Reshaping an antibody against a colicin E3-like ribonuclease domain

A lysine stands in a surface loop of the target, within reach of both chains of the starting antibody. Around it lie strands and loops that mix hydrophobic side chains with charged ones. The target is a colicin E3-like ribonuclease domain-containing protein from Bdelloidea, possibly just one domain of it, and the binder is an antibody Fv.

Target sequence: MQPSESAVWTKLKPWRGAVKRDDAGDLYQWDYTHGDIEVYNSRGEHKGCIDPTTGAKTKPPVKGRKITV

Starting design: VH: QVQLQESGPGLVKPSETLSLTCTVSGGLSLLNYWSWIRQPPGKGLEWIGYILIYVGTNYNPSLKSRVTISVDTAKNQFSLNLNSVTAADTAVYYCARIVLLLSPDSDDPDDLPVWGQGTPVTVSS VL: DIVMTQSPLSLPVTPGEPASMSCRSSQSLLFLKGYTLLDWYLQKPGQSPQLLIYLASNRASGVSDRFSGSGSGTNFTLKISRVEAEDVGVYYCMQTLQAPFTFGPGTKVDIK

Backbone model:
Amino acid sequence: MQPSESAVWTKLKPWRGAVKRDDAGDLYQWDYTHGDIEVYNSRGEHKGCIDPTTGAKTKPPVKGRKITV
Amino acid sequence: QVQLQESGPGLVKPSETLSLTCTVSGGLSLLNYWSWIRQPPGKGLEWIGYILIYVGTNYNPSLKSRVTISVDTAKNQFSLNLNSVTAADTAVYYCARIVLLLSPDSDDPDDLPVWGQGTPVTVSS
Amino acid sequence: DIVMTQSPLSLPVTPGEPASMSCRSSQSLLFLKGYTLLDWYLQKPGQSPQLLIYLASNRASGVSDRFSGSGSGTNFTLKISRVEAEDVGVYYCMQTLQAPFTFGPGTKVDIK
């Protein structure tokens, strides 16, 4: 699935480079390897992954995984 | 901190539609099941349904034919409509943020479920 | 639907003593290793439910270390190491593994 085909991904707002955000400040990054969406909270802490079509959780949070905010 | 507040009429006539709104401080995140739960007097808790922003809704099969949950992201609100009510729909109605991606050992209250204070609704002539 | 049951339904307690209650699910609540989607709530008289335990064993922020959760699969236990008067209320377990999300019937804790 391409990012442009995901209703979830296309409705997210631009933020920085390849990272998008929602109205609450949570951060989203497309995972081209697994075809799901990596999710981080507004502080950049990993929250897990979701399915780009259903929004269902696909992977748990990885402790210590972060992105720069 | 995220806060949720229910609003709507406390009295609804039988056969009419119950309409409630939940106002959310801090924005409507995709990461949450924005949910309605109810509790009849002296009884337990019943999950009514949720909306996932940009994805869609999911309803308790016991209520699915009568329930609609919707969202207004511009107002940070989500709403419940329950059609054709009877006395059996008398309850305290809660809105809640049920977190999709819980993390072990989280110290952040924004990573945990939050419930509104609840609003009593009576269905009576 | 995942059916949740709780035992006992009524639990009279004496302040200062331990208390224990159980919750069972009709199917496993395991999502992944370390991620069992079972939460415990306390509803004090006249209040909305408040989260005590999430992911079967993790205390929510601000919850006393007198509370502990354990269990996996289908069988779960909530323990209070020393009961206090403020612990009175109804304790509910809830599963969020799959919709419809379901609650147990509650364990009502009262002072003897």

All structures here are modelled, and every effect on binding is predicted from those models rather than measured. Numbering runs sequentially along each chain. Antibody residues are marked heavy or light, and each candidate is compared with the incumbent, the best design so far.

What happens if we change heavy leucine 31 to glutamine and heavy tyrosine 54 to arginine? The leucine in CDR-H1 rests against target Asp26, Tyr28 and Val39, and the tyrosine in CDR-H2 against target Lys11. Predicted affinity falls, and the starting design stays. The candidate cannot be placed reliably on the target. Polar replacements may suit these packing sites poorly, but neither can be blamed alone.

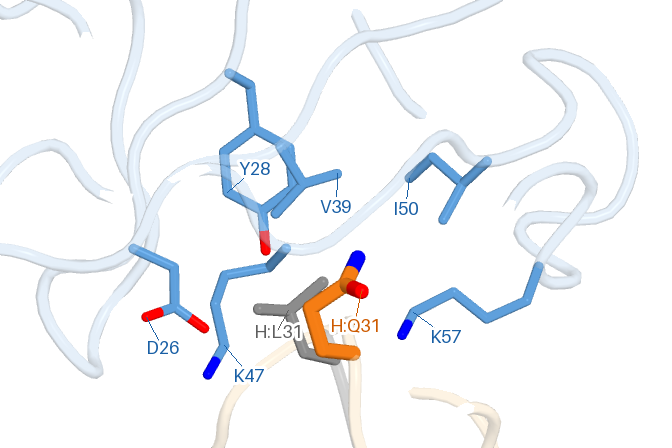
Heavy leucine 31 to glutamine near target Asp26, Tyr28 and Val39, with the old side chain gray, the new one orange and target residues blue. Only one of the repeated predictions is pictured each time, with dashes for its possible hydrogen bonds; the description keeps to bonds found in a majority of the models.

Does it matter if we take heavy valine 99 to tyrosine? This CDR-H3 valine makes no consistent contact with the target. Predicted binding is essentially unchanged, so valine stays. The new ring reaches target Lys47, but an added contact need not bring a net gain.

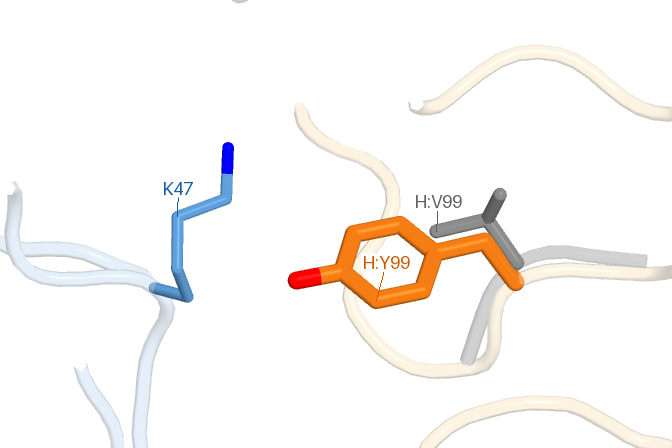
Heavy valine 99 to tyrosine beside target Lys47.

How about light threonine 96 to serine, in CDR-L3? The threonine only grazes target Lys57, the loop lysine we began with. The substitution is predicted to be neutral and is not kept. Serine has no lasting contact, which suggests that the light touch contributes little.

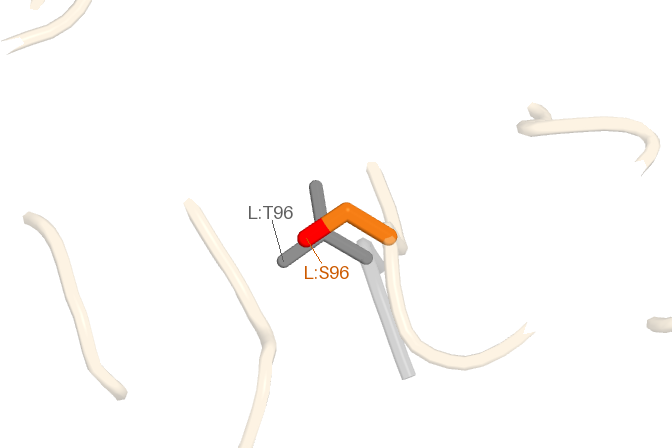
Light threonine 96 to serine, with no target residue near enough to draw.

What do you expect from heavy leucine 101 to isoleucine with heavy serine 103 to aspartate? In CDR-H3, the leucine lies against target Val39, Lys47, Gly48, Ile50 and Lys57, while the serine meets target Pro61. Predicted affinity rises sharply, and this pair becomes the incumbent. Heavy Ile101 trades target Val39 and Ile50 for Pro61. Heavy Asp103 keeps that proline contact and adds a salt bridge to target Lys47. Both charge pairing and repacking could help, and this candidate does not separate them.

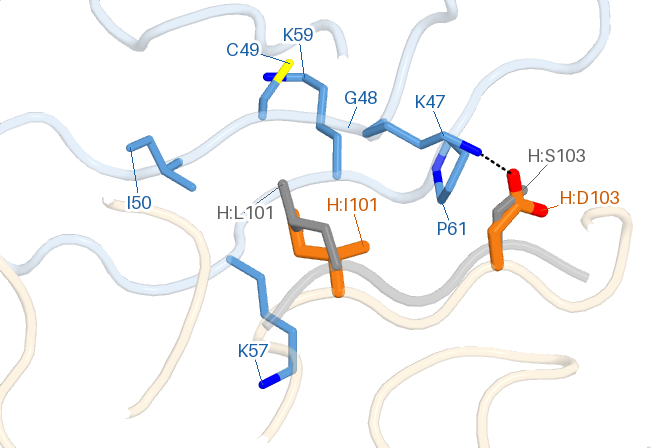
Heavy leucine 101 to isoleucine and serine 103 to aspartate, near target Lys47, Gly48, Lys57 and Pro61.

Where does heavy leucine 28 to aspartate lead, combined with heavy leucine 100 to alanine? The first skims target Asp22, Asp23 and Ala24, and the second hydrogen-bonds through its backbone to target Lys57. Predicted binding is greatly reduced, and both leucines stay. No dependable bound arrangement emerges. An acid beside other acids may be repelled, or the smaller alanine may leave CDR-H3 less well supported.

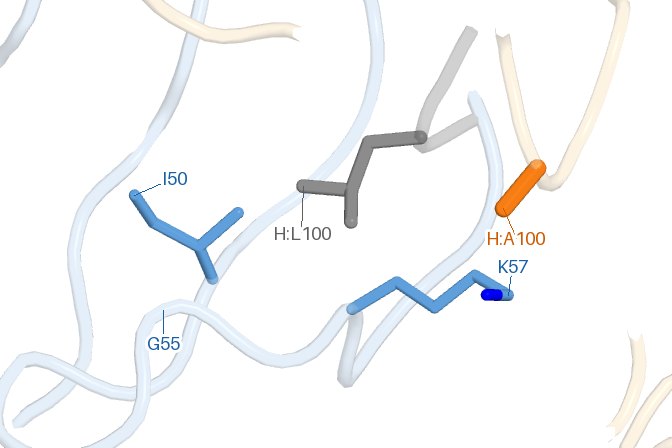
Heavy leucine 100 to alanine, overlaid on the earlier design's pose, near target Ile50, Gly55 and Lys57.

And if we change heavy glycine 27 to histidine? The glycine just brushes target Asp23 and Ala24. This is predicted to be deleterious, so the incumbent stands. Histidine packs against both, but heavy Ser29 loses its hydrogen bond to target Asp22 and heavy Leu31 leaves target Tyr28. A bulky side chain here probably disturbs the rest of CDR-H1.

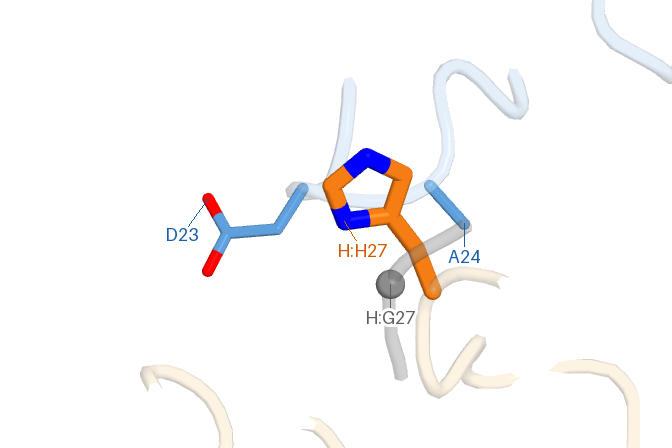
Heavy glycine 27 to histidine beside target Asp23 and Ala24.

What follows from heavy aspartate 103 to asparagine together with light phenylalanine 31 to tyrosine? The aspartate pairs with target Lys47 and touches Pro61, while the CDR-L1 phenylalanine leans on target Lys57. Predicted affinity holds about level, and neither substitution is adopted. Asparagine keeps the proline contact without the salt bridge, and tyrosine hydrogen-bonds to the backbone of target Lys57. Gains may offset losses, or the charge at heavy 103 may matter less than it appears.

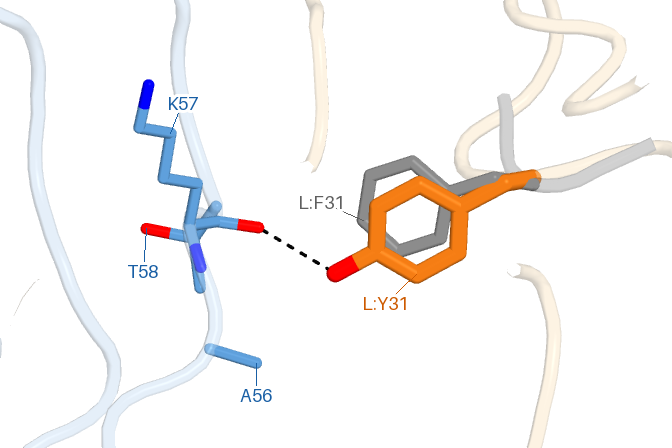
Light phenylalanine 31 to tyrosine, with the old binder overlaid on the new pose, near target Ala56, Lys57 and Thr58.

How does heavy aspartate 108 to tryptophan fare? This CDR-H3 aspartate forms a salt bridge with target Arg43. Predicted affinity falls steeply, and aspartate is retained. Tryptophan hardly reaches the arginine, and heavy Ile101 loses its contact with target Gly48. The likely lesson is that a large neutral ring cannot replace this charge pair.

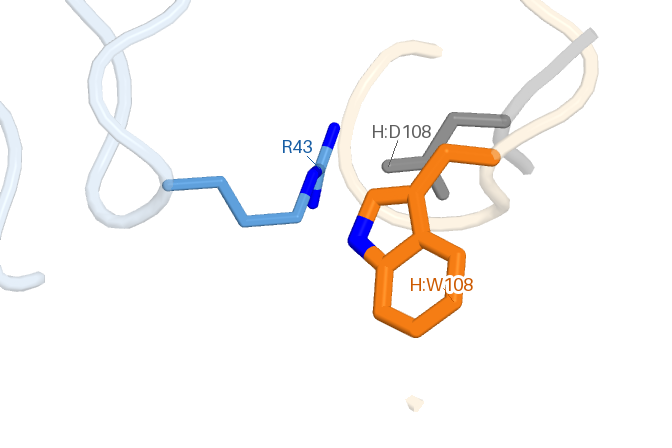
Heavy aspartate 108 to tryptophan beside target Arg43.

What of heavy leucine 31 to phenylalanine? The leucine still sits against target Asp26, Tyr28 and Val39. Predicted binding is greatly improved, making this the incumbent. Phenylalanine keeps target Val39, turns to Lys47, Ile50 and Lys57, and hydrogen-bonds to Lys57 through its backbone. Heavy Asp105 also gains a salt bridge to target Lys63, although some CDR-H3 contacts disappear. The ring plausibly fills the space between the target's hydrophobic side chains and the nonpolar stems of its lysines.

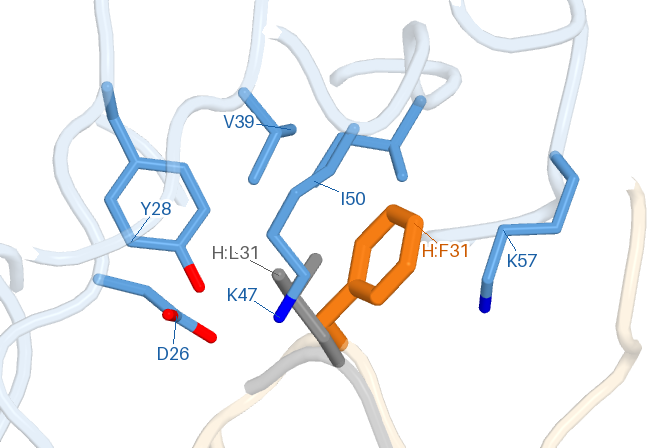
Heavy leucine 31 to phenylalanine among target Tyr28, Val39, Lys47, Ile50 and Lys57.

Suppose we return heavy phenylalanine 31 to leucine and also change heavy leucine 52 to arginine: what then? The phenylalanine holds the contacts just described, and the CDR-H2 leucine rests on target Gly55. Predicted affinity rises, and this candidate takes over. Heavy Leu31 resumes its old contacts, while heavy Arg52 both packs against target Gly55 and hydrogen-bonds to its backbone. Arginine is the only difference from the incumbent that preceded phenylalanine, so it earns the credit over that design, probably by reaching the glycine's exposed carbonyl.

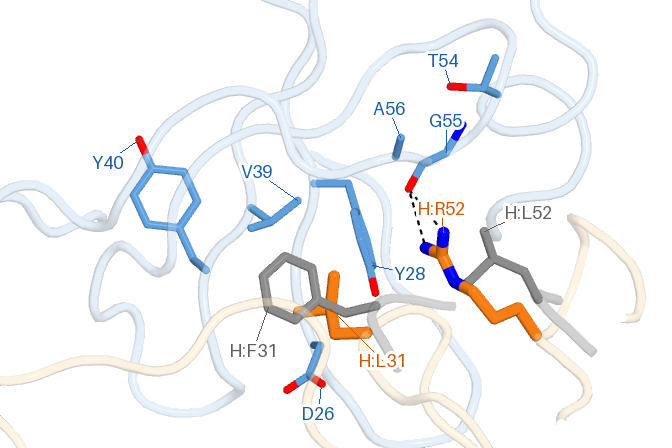
Heavy phenylalanine 31 to leucine and leucine 52 to arginine, near target Asp26, Tyr28, Val39 and Gly55.

What would heavy glycine 27 to arginine do alongside heavy leucine 102 to valine? The glycine lies at the fringe of target Asp23 and Ala24, and the leucine grazes target Pro61. Predicted binding is reduced, and the pair is dropped. Arginine meets target Ala24 without pairing with the nearby acids, valine still only grazes the proline, and heavy Asp111 loses its salt bridge to target Arg43. As with histidine, bulk at heavy 27 may be unwelcome, though valine could share the blame.

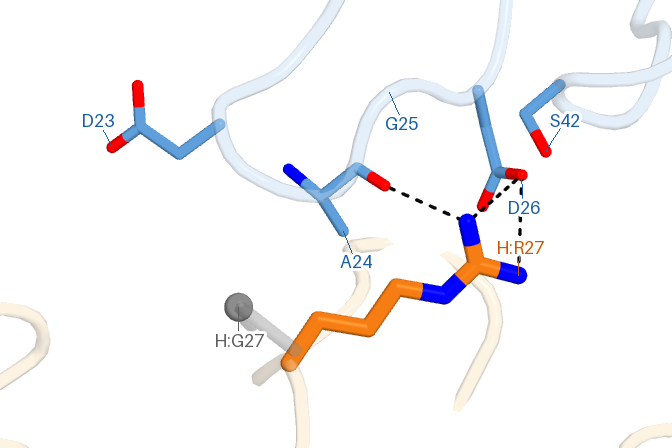
Heavy glycine 27 to arginine near target Asp23, Ala24 and Asp26.

How much difference does heavy aspartate 103 to glutamate make? The aspartate bridges to target Lys47 and lies against Pro61. The substitution is predicted to be strongly deleterious and is set aside. Glutamate preserves both contacts, so they do not explain the result. Elsewhere, heavy Tyr33 loses a hydrogen bond to target Lys57, and heavy Asp111 its salt bridge to target Arg43. Since asparagine is tolerated, albeit in a paired substitution, the extra length may be the trouble.

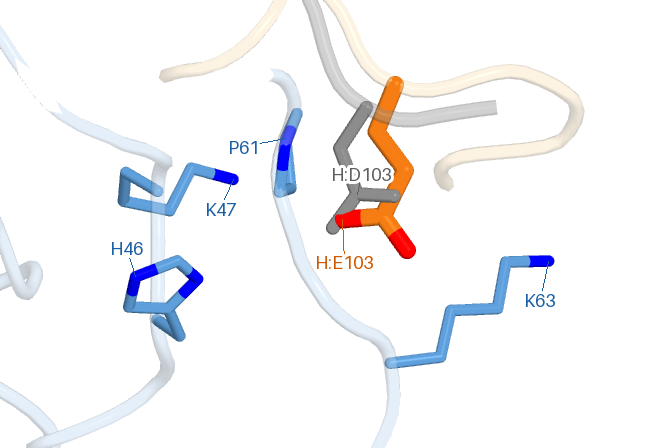
Heavy aspartate 103 to glutamate near target Lys47, Pro61 and Lys63.

What is your guess for heavy leucine 30 to proline with light leucine 32 to arginine? The heavy leucine touches target Tyr28 and hydrogen-bonds to Asp22 through its backbone, and the light leucine covers target Pro60. Predicted affinity falls a long way, leaving the incumbent in place. Proline, which has no backbone NH to donate, merely packs against target Asp22. Arginine exchanges target Pro60 for a hydrogen bond to the Thr58 backbone. Either loss could be responsible.

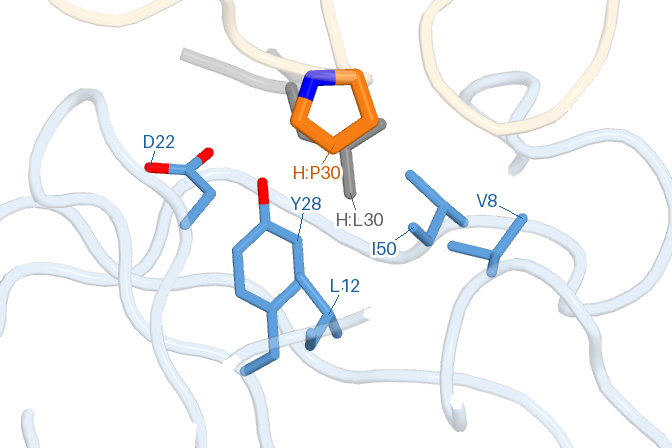
Heavy leucine 30 to proline near target Asp22 and Tyr28.

Where do we land with heavy arginine 52 to isoleucine? The arginine lies along target Gly55 and bonds to its backbone. Predicted binding is sharply reduced, so arginine stays. Isoleucine makes no sustained contact, and new packing by heavy Leu30 and Val55 does not compensate. Like leucine it cannot offer a side-chain hydrogen bond, which supports the idea that this position benefits from a long donor.

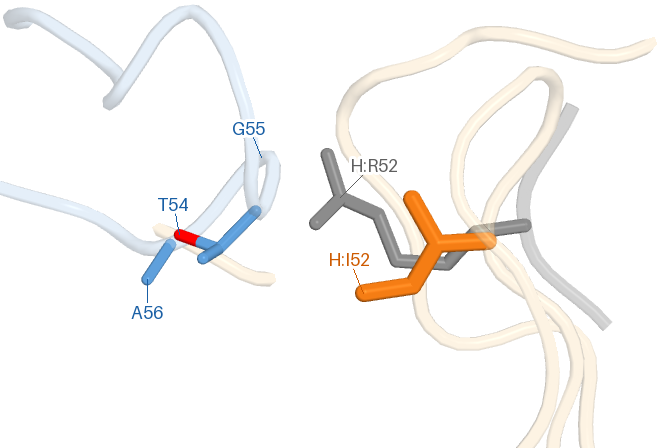
Heavy arginine 52 to isoleucine near target Thr54, Gly55 and Ala56.

What comes of heavy serine 29 to arginine with heavy leucine 30 to tryptophan? The serine hydrogen-bonds to target Asp22 and Asp26, while the leucine engages target Asp22 and Tyr28. The pair is predicted to be highly deleterious and is not kept. Arginine forms a salt bridge with target Asp26 and tryptophan reaches target Lys11, Leu12 and Asp22, but the antibody shifts. Heavy Leu31 loses target Asp26 and Tyr28, and heavy Tyr33 loses target Lys57. The combined bulk probably unseats CDR-H1.

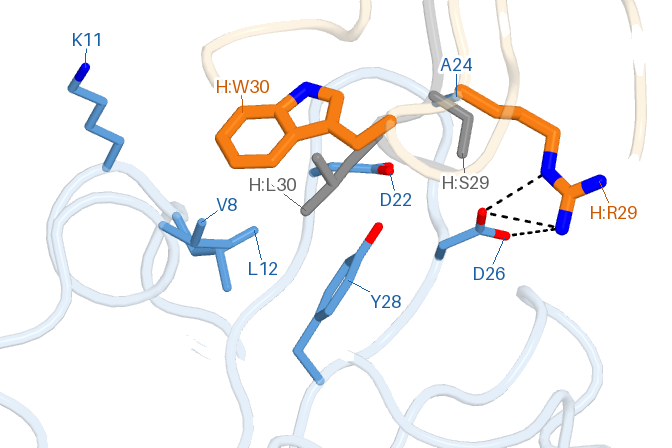
Heavy serine 29 to arginine and leucine 30 to tryptophan, near target Lys11, Leu12, Asp22 and Asp26.

The best design overall carries heavy leucine 52 to arginine, leucine 101 to isoleucine and serine 103 to aspartate. Its predicted binding is greatly improved over the start, and its interface is modelled with confidence.

Final design: VH: QVQLQESGPGLVKPSETLSLTCTVSGGLSLLNYWSWIRQPPGKGLEWIGYIRIYVGTNYNPSLKSRVTISVDTAKNQFSLNLNSVTAADTAVYYCARIVLILDPDSDDPDDLPVWGQGTPVTVSS VL: DIVMTQSPLSLPVTPGEPASMSCRSSQSLLFLKGYTLLDWYLQKPGQSPQLLIYLASNRASGVSDRFSGSGSGTNFTLKISRVEAEDVGVYYCMQTLQAPFTFGPGTKVDIK

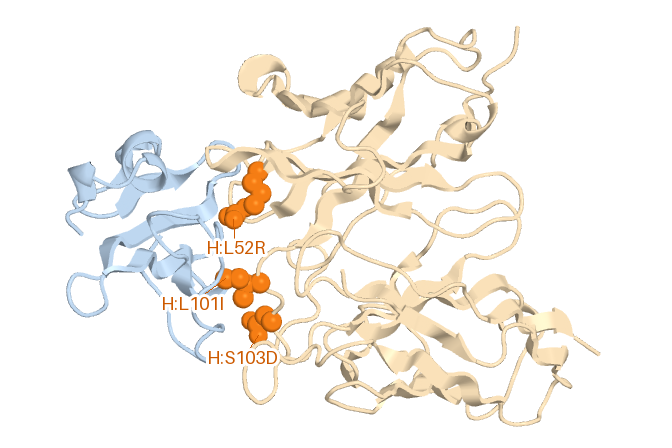
The final complex, with the target pale blue, the binder pale orange and side chains that differ from the start as orange spheres.

So what does this target want? The predictions favor aspartates in CDR-H3 facing its basic residues: heavy Asp108 at target Arg43, heavy Asp111 at Arg43 and Lys47, and heavy Asp103 at Lys47, where a short side chain may count for more than charge. They favor hydrophobic packing from heavy Ile101 and from leucine or phenylalanine at heavy 31, along with a long donor, heavy Arg52, for the target Gly55 backbone. Heavy Tyr33, heavy Leu100 and light Phe31 surround target Lys57, while light Leu32 and Tyr35 cover the target's prolines.

Near target Asp22 and Asp26, the predictions favor leaving heavy Gly27, Ser29 and Leu30 as they are. They discourage added bulk in that stretch, glutamate at heavy 103, tryptophan at heavy 108 and isoleucine at heavy 52. A new contact is worth little if it displaces those around it.